The target was a SnoaL-like protein from Pseudonocardiaceae.

Target sequence: MVLDATTRTELLDLYGRYAQAIDANDGDRWIECWLPEATFVPGVGAATAGRPIVGHAQLRSFAERRPDDYPRARILTTNHTFEQASDHIAGRCYGLVVDVGGDRPELAAHVVYHDEIVRYEGRWCFRARRPEADVEHRRRS

Starting nanobody, numbered sequentially along its chain: EVQLVESGGGVVQPGGSLRLSCVASRITSPLEVMAWYRQTPGNQRDWLATIALEGTTYYADSVKGRFTVSRDNAKNTVYLQMNSLRPEDTALYYCRDLVNNYWGQGTLVTVSS

The predicted pose of the binder on its target:
Amino acid sequence: MVLDATTRTELLDLYGRYAQAIDANDGDRWIECWLPEATFVPGVGAATAGRPIVGHAQLRSFAERRPDDYPRARILTTNHTFEQASDHIAGRCYGLVVDVGGDRPELAAHVVYHDEIVRYEGRWCFRARRPEADVEHRRRS
Amino acid sequence: EVQLVESGGGVVQPGGSLRLSCVASRITSPLEVMAWYRQTPGNQRDWLATIALEGTTYYADSVKGRFTVSRDNAKNTVYLQMNSLRPEDTALYYCRDLVNNYWGQGTLVTVSS
Repeated sequence: MVLDATTRTELLDLYGRYAQAIDANDGDRWIECWLPEATFVPGVGAATAGRPIVGHAQLRSFAERRPDDYPRARILTTNHTFEQASDHIAGRCYGLVVDVGGDRPELAAHVVYHDEIVRYEGRWCFRARRPEADVEHRRRS
Repeated sequence: EVQLVESGGGVVQPGGSLRLSCVASRITSPLEVMAWYRQTPGNQRDWLATIALEGTTYYADSVKGRFTVSRDNAKNTVYLQMNSLRPEDTALYYCRDLVNNYWGQGTLVTVSS
């Protein structure tokens, strides 16, 4: 099914709000992007890669501790595609983490995410986000 | 709703192996993200491994190299192969559907000499 332009625009805004909230360590705005019982599986570059983060309490804690993994980071997502599935919108995008803490911006990580997005209380929210196999990178230490 | 049933637990000597199974039923499509946990008395459930629909896997440091998670989507089954078992691996083992937040009933693994 082809999504209409209004829906696609709203979804892209969700991804923008997501990125800005996590970059700012704004736990309140971050959890607004997620269903209360949503699941996030972090990609490479975090000490908790692969460990599921379930529900708003764990999601908030992840966002508030984010600077310890990437102290001056920018999350950029692009190449977004969306498809209607039976009970959710399936999203896929490329993610880049840019470290802006040094003398110049550097790529710290690459990830491809698969997302499940649903309508919840009048807005789009992530139900689940997980990384794709074999397309994950972390900054060399 | 989704129903998860674990099996394959039992008593094994240290150094032995067991293979656990988790069969999902009452589903319309294969489950996106599944995980294995274990629990000892008086403690919270500890995460062990995660497997995504296409086969991406992650492991807790405590089991990496000894445990392998896999799945057979045609059978709606997730497996946990446990090798080089130690007495501290004695626990009740659960599978979990991470998207729908369902748990199985657990299967007991006892490692004792």

Every structure and every effect on binding described here is a computed prediction, and none was measured.

The short version for Y58D: likely worse binding. In the starting nanobody, the CDR2 residue Y58 lay against the target's A49, G50 and P131 and made a hydrogen bond to its E136. With aspartate there, the binder could not be placed reliably. A short, charged side chain probably could not cover that patch as the ring had, and it may have been repelled by E136. The starting design stayed.

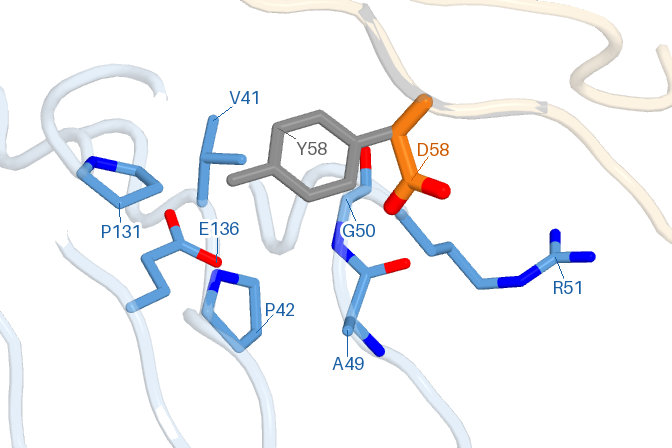
Y58D laid onto the earlier design's pose near target A49, G50, P131 and E136, with the old side chain gray, the new one orange and the target's residues blue. Each close-up shows one of several predicted models, with close polar atoms joined by dashes; only those that persist from model to model count as bonds in the text.

If E32I was introduced into the starting binder, binding was predicted to weaken. E32, in CDR1, had formed a salt bridge with the target's R130, while also sitting close to the like charge of target E116. Isoleucine removed the possible repulsion along with the salt bridge, and the mutant had no dependable binding position. A short, branched hydrocarbon was apparently a poor neighbor for these charged residues, and E32 remained.

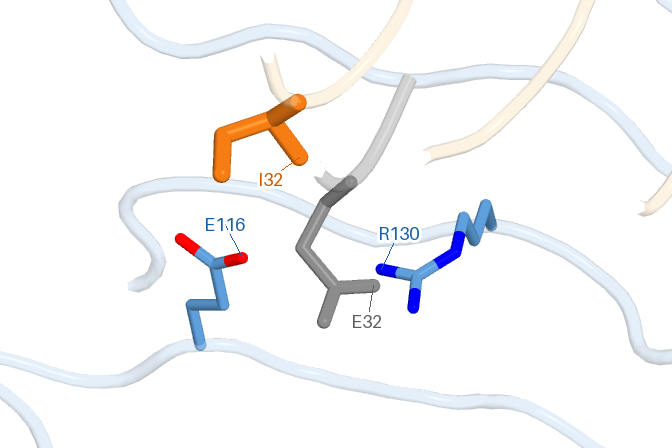
E32I beside the target's E116 and R130.

Introduced together into the best design so far, A52S and Y58R produced a predicted loss in binding. Both sat in CDR2, where A52 had rested against the target's R130 and Y58 had covered its A49, G50 and P131. The mutant's placement was too uncertain to show what replaced those contacts. Losing the tyrosine ring again was a plausible cause, but the more polar serine could have contributed, and neither swap was kept.

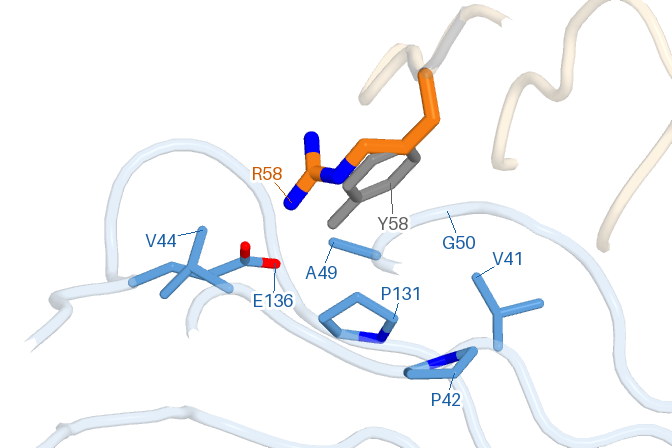
Y58R laid onto the earlier design's pose, near target A49, G50, P131 and E136.

A52L and E54V, when placed in the best design so far, shifted predicted binding strongly for the better. The binder's A52 had touched target R130, whereas the longer leucine settled against P131. Its E54 had made a salt bridge to R130 and a hydrogen bond to the backbone of target A133, whereas valine simply nestled against A133. Nearby, the binder's T56 also lost its hydrogen bond and its contact with A133.

The mutant therefore came out ahead despite giving up polar interactions. Proline and alanine offer nonpolar surfaces, and covering them with greasy side chains may have been worth more than bonds that had to compete with water. Neither swap was tried alone, so the credit belonged to the pair, and both were carried forward.

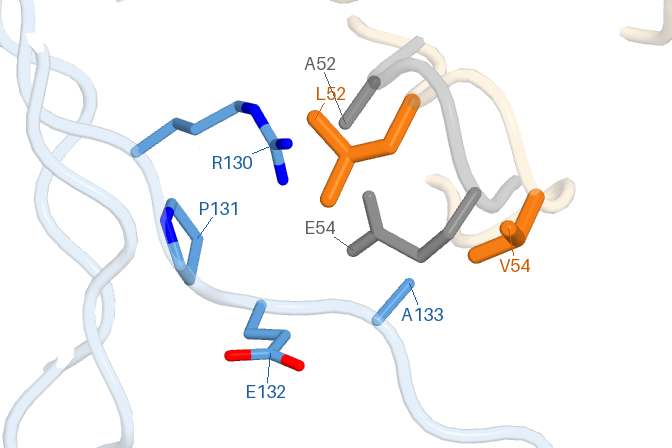
A52L and E54V alongside target R130, P131, E132 and A133.

The next change was L98R, and the binder's modelled hold on the target became much looser. L98, in CDR3, had leaned on the target's T39 and P52, and its backbone had made a hydrogen bond to T39. The arginine mutant found no convincing way to sit on the target. A long, charged side chain was probably a bad match for a spot that leucine had filled with compact hydrocarbon, so leucine stayed.

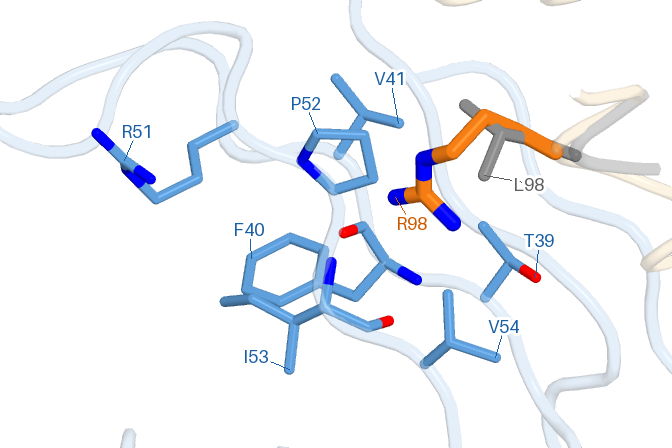
L98R laid onto the earlier design's pose, among target T39, V41, P52 and V54.

Relative to the best design so far, L52I with L98T made a roughly equivalent binder in the prediction. At binder position 52, leucine's contact with target P131 gave way to isoleucine's light brush with R130 and P131. At position 98, threonine kept the backbone hydrogen bond to target T39 and the contact with P52, though it no longer nestled against T39. These compact replacements seemed tolerable together, but they offered no advantage and were not kept.

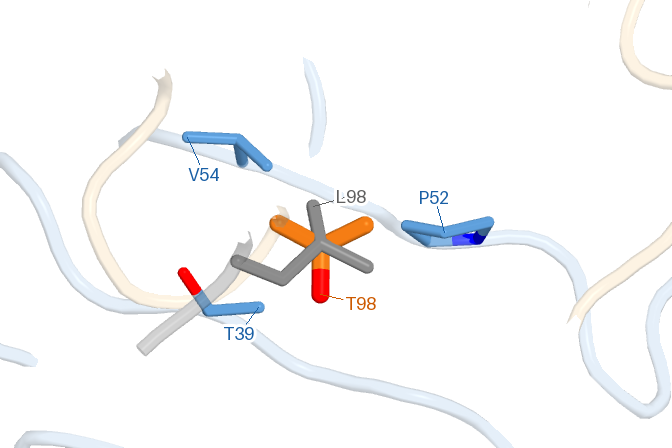
L98T near the target's T39, P52 and V54.

For T50I with L98W, the short version was likely much worse binding. The binder's T50, in CDR2, had made a hydrogen bond to the backbone of target G50, and L98 had fitted against target T39 and P52. No trustworthy complex emerged for the mutant. Isoleucine has no hydroxyl to make that bond, and tryptophan is far bulkier than leucine, so either swap or both could have done the damage. Both were dropped.

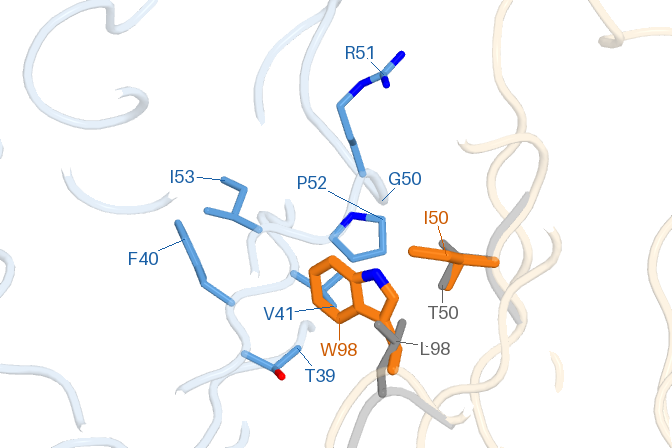
T50I and L98W laid onto the earlier design's pose, near target T39, G50 and P52.

If V99E was introduced into the best design so far, binding was expected to improve. In that design, the CDR3 residue V99 only grazed the target's E116. The new glutamate sat close to the same residue, putting two negative charges near each other, which would ordinarily be unfavorable. The contacts did not explain the gain, but the swap was carried forward alongside A52L and E54V.

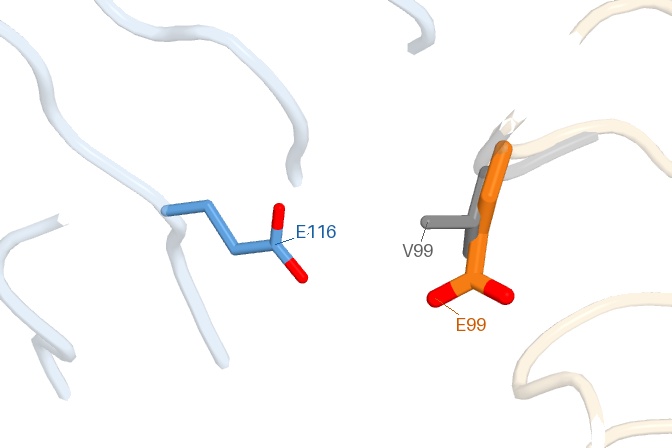
V99E next to the target's E116.

Introduced into this updated design, L98Y produced a large loss in predicted binding. Leucine had touched the target's T39 and P52. Tyrosine kept those contacts, extended to target I53 and V54, and made hydrogen bonds to the backbone of both. That looked like a richer interface, so the contacts alone did not account for the result. One possibility was that the ring fitted only at a cost, such as crowding or displacing water from polar backbone groups. L98 was retained.

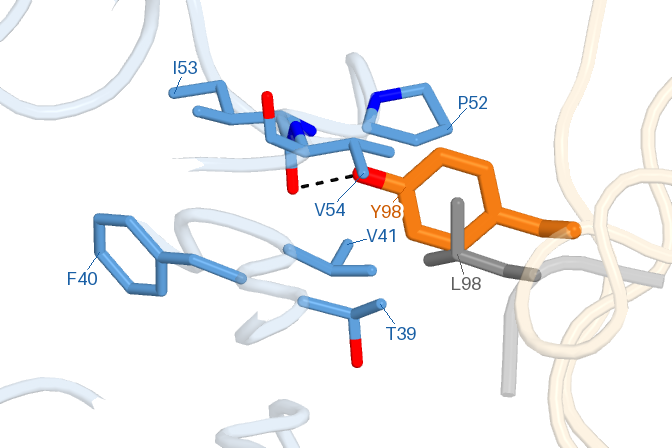
L98Y among the target's T39, P52, I53 and V54.

E32F, when placed in the best design so far, shifted predicted binding sharply for the worse. The binder's E32 had both lain along target R130 and formed a salt bridge with it. Phenylalanine still touched R130 and also reached target H114, but the salt bridge was gone, and over in CDR3 the binder's L98 lost contact with target T39. As with isoleucine earlier, a side chain with no polar group may have been ill suited to this charged neighborhood. Glutamate stayed.

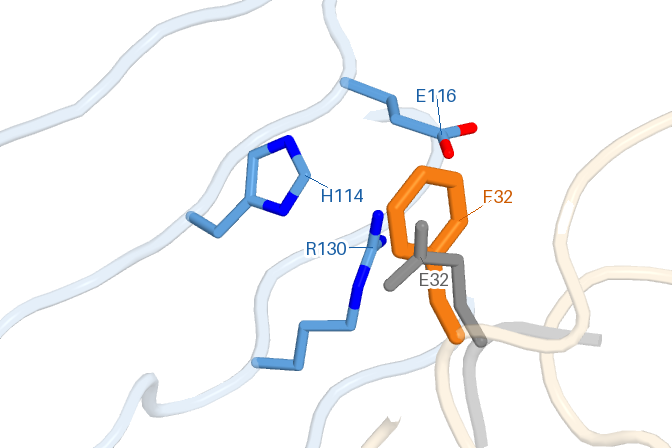
E32F beside the target's H114, E116 and R130.

With the change V33E, the expected hold on the target was far looser. V33, in CDR1, had rested against the target's R130, so a glutamate there might have seemed a natural salt bridge partner. Instead, the mutant could not be positioned with any certainty. Valine may have been supplying a close nonpolar fit that a longer, charged side chain could not reproduce, especially right beside the binder's own E32. The swap was discarded.

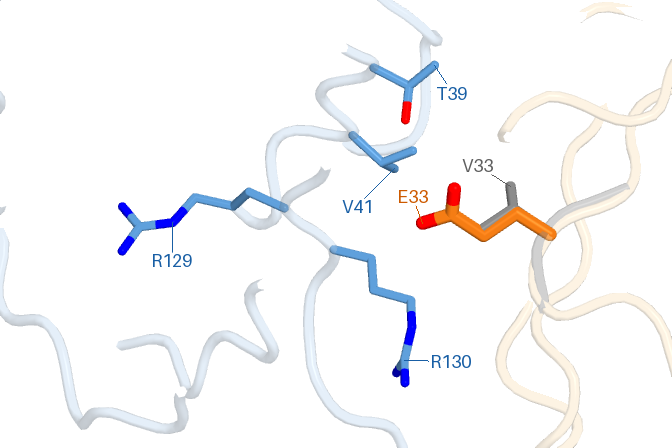
V33E laid onto the earlier design's pose, near target T39, V41, R129 and R130.

Relative to the best design so far, V54M with Y58I made a much poorer predicted binder. The binder's V54 had sat against target A133, and Y58 had spread over target A49, G50 and P131. Both replacements were hydrophobic, yet the mutant's binding position was left unresolved. This fitted the idea that position 58 needed a broad, flat ring, although the longer methionine could also have been responsible. Neither swap was adopted.

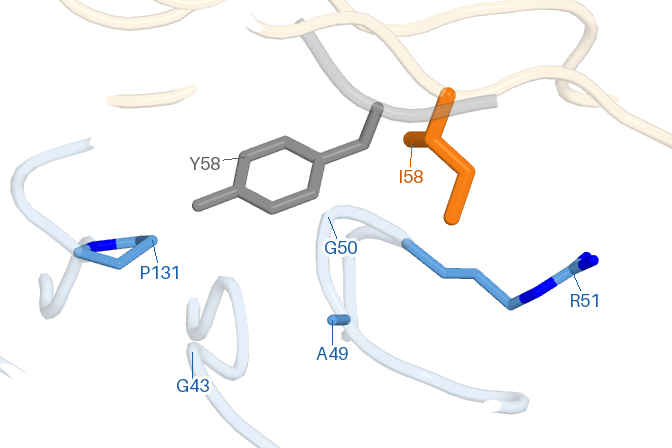
Y58I near the target's A49, G50 and P131.

The short version for L98I: likely better binding. Isoleucine touched the same target residues as leucine had, T39 and P52, while the binder's neighboring E99 gained a contact with target A128. The two side chains are the same size, but isoleucine branches closer to the backbone, which may have seated this stretch of CDR3 a little differently. The swap joined A52L, E54V and V99E in the best design so far.

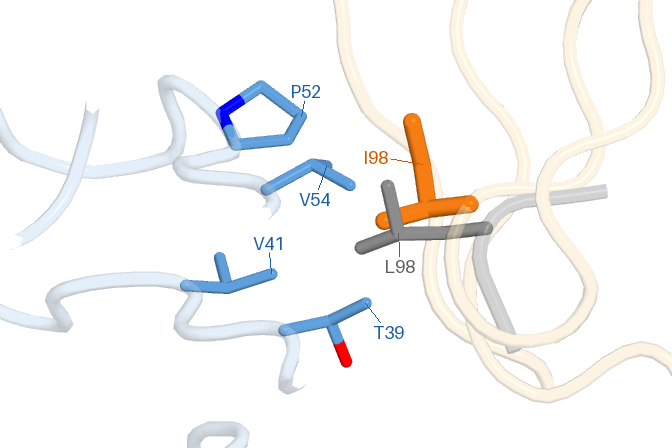
L98I among the target's T39, V41, P52 and V54.

If L52T and I98Y were introduced together, binding was predicted to weaken greatly. The binder's L52 had covered target P131, and I98 had lain against target T39 and P52. The mutant gave no reliable arrangement from which to read new contacts. Tyrosine at 98 had already fared badly on its own, making it the obvious suspect, though the smaller, more polar threonine might have added to the loss. L52 and I98 both stayed.

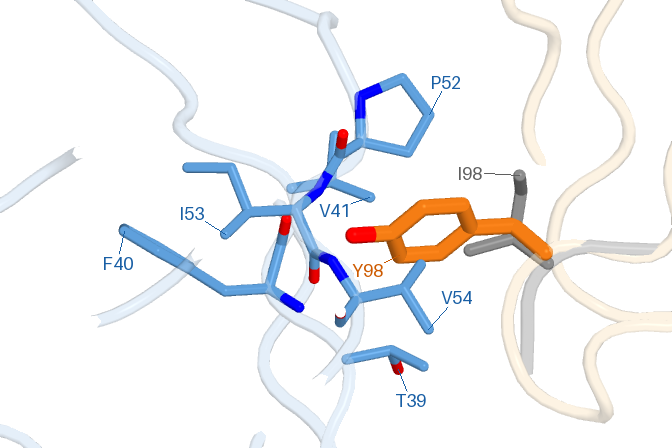
I98Y laid onto the earlier design's pose, near target T39, P52, I53 and V54.

Introduced into the best design so far, R96N produced essentially no net change in predicted binding. R96, at the base of CDR3, had only a glancing contact with the target's V54 by this stage, and the shorter asparagine had no consistent contact with the target at all. The arginine seemed to contribute little to this interface, but with nothing gained by replacing it, it was left in place.

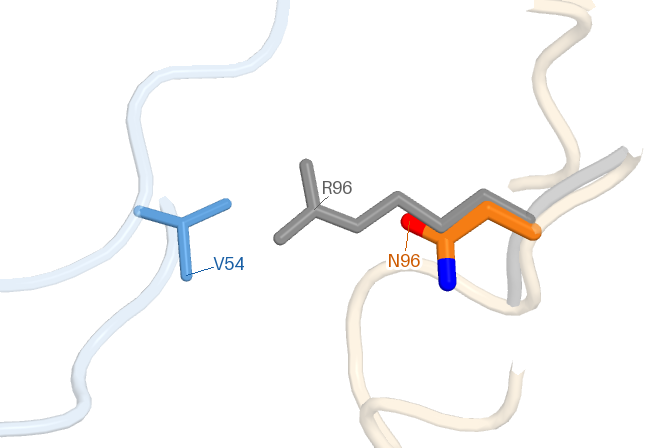
R96N near the target's V54.

E32Y, when placed in the best design so far, left predicted binding about where it was. Tyrosine lay against the target's R130, as glutamate had, but could not form the salt bridge. That bridge was therefore apparently dispensable. Phenylalanine had done far worse, albeit in a design that still had L98, which suggested that tyrosine's hydroxyl made a ring acceptable in these polar surroundings. No hydrogen bond to the target was seen to confirm this, and E32 was kept.

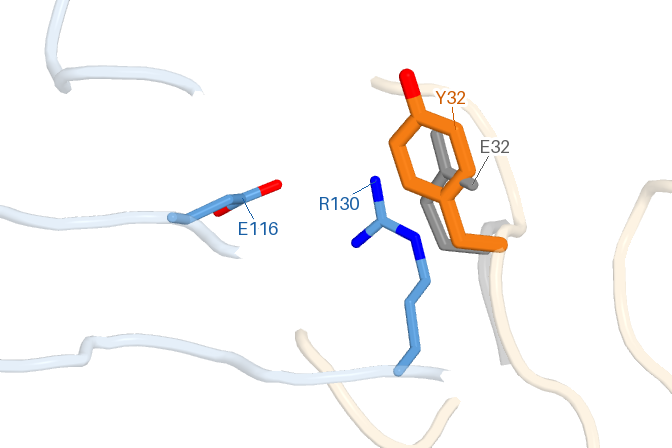
E32Y beside the target's E116 and R130.

The best design overall carried A52L, E54V, L98I and V99E. It was predicted to bind far better than the starting nanobody, with a confidently modelled interface. In that complex, the binder's E99 still sat near target E116, but it also touched A128 and formed a salt bridge with R130, a possible reason why the acid was welcome there.

Final sequence: EVQLVESGGGVVQPGGSLRLSCVASRITSPLEVMAWYRQTPGNQRDWLATILLVGTTYYADSVKGRFTVSRDNAKNTVYLQMNSLRPEDTALYYCRDIENNYWGQGTLVTVSS

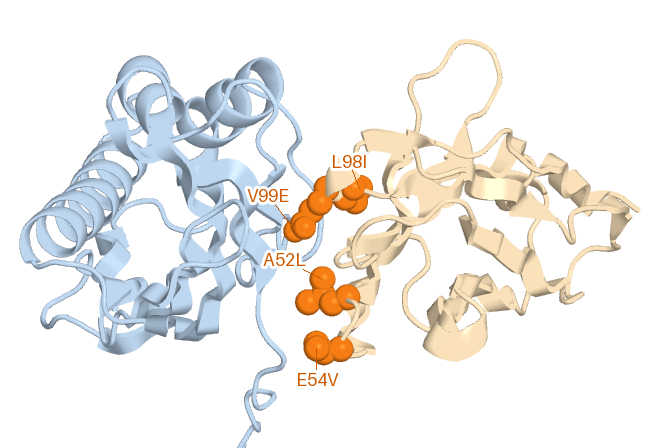
The whole final complex, with the target pale blue, the binder pale orange and the side chains that differ from the start shown as orange spheres.

Taken together, the predictions favored a binder that covered the target's small nonpolar surfaces closely and offered polar partners to its R130. In CDR2, that meant L52 and V54 as a pair against target P131 and A133, and the ring of Y58 across target A49, G50 and P131. The binder's T50 held a hydrogen bond to the backbone of target G50, while the framework residue W47, which was never varied, lay along target G50, R51 and P52. In CDR3, position 98 did best with a compact hydrophobic side chain against target T39 and P52, with isoleucine ahead of leucine. Around target R130, the preferred binder residues were glutamate at 99, glutamate or tyrosine at 32, and valine at 33, which also touched target V41.

The predictions argued against arginine or bulky rings at binder position 98, purely hydrophobic side chains at 32, and glutamate at 33. Every mutant that gave up Y58 also fell behind. Extra contacts and hydrogen bonds were no guarantee of better predicted binding to this target, where the shape and character of each side chain appeared to matter more.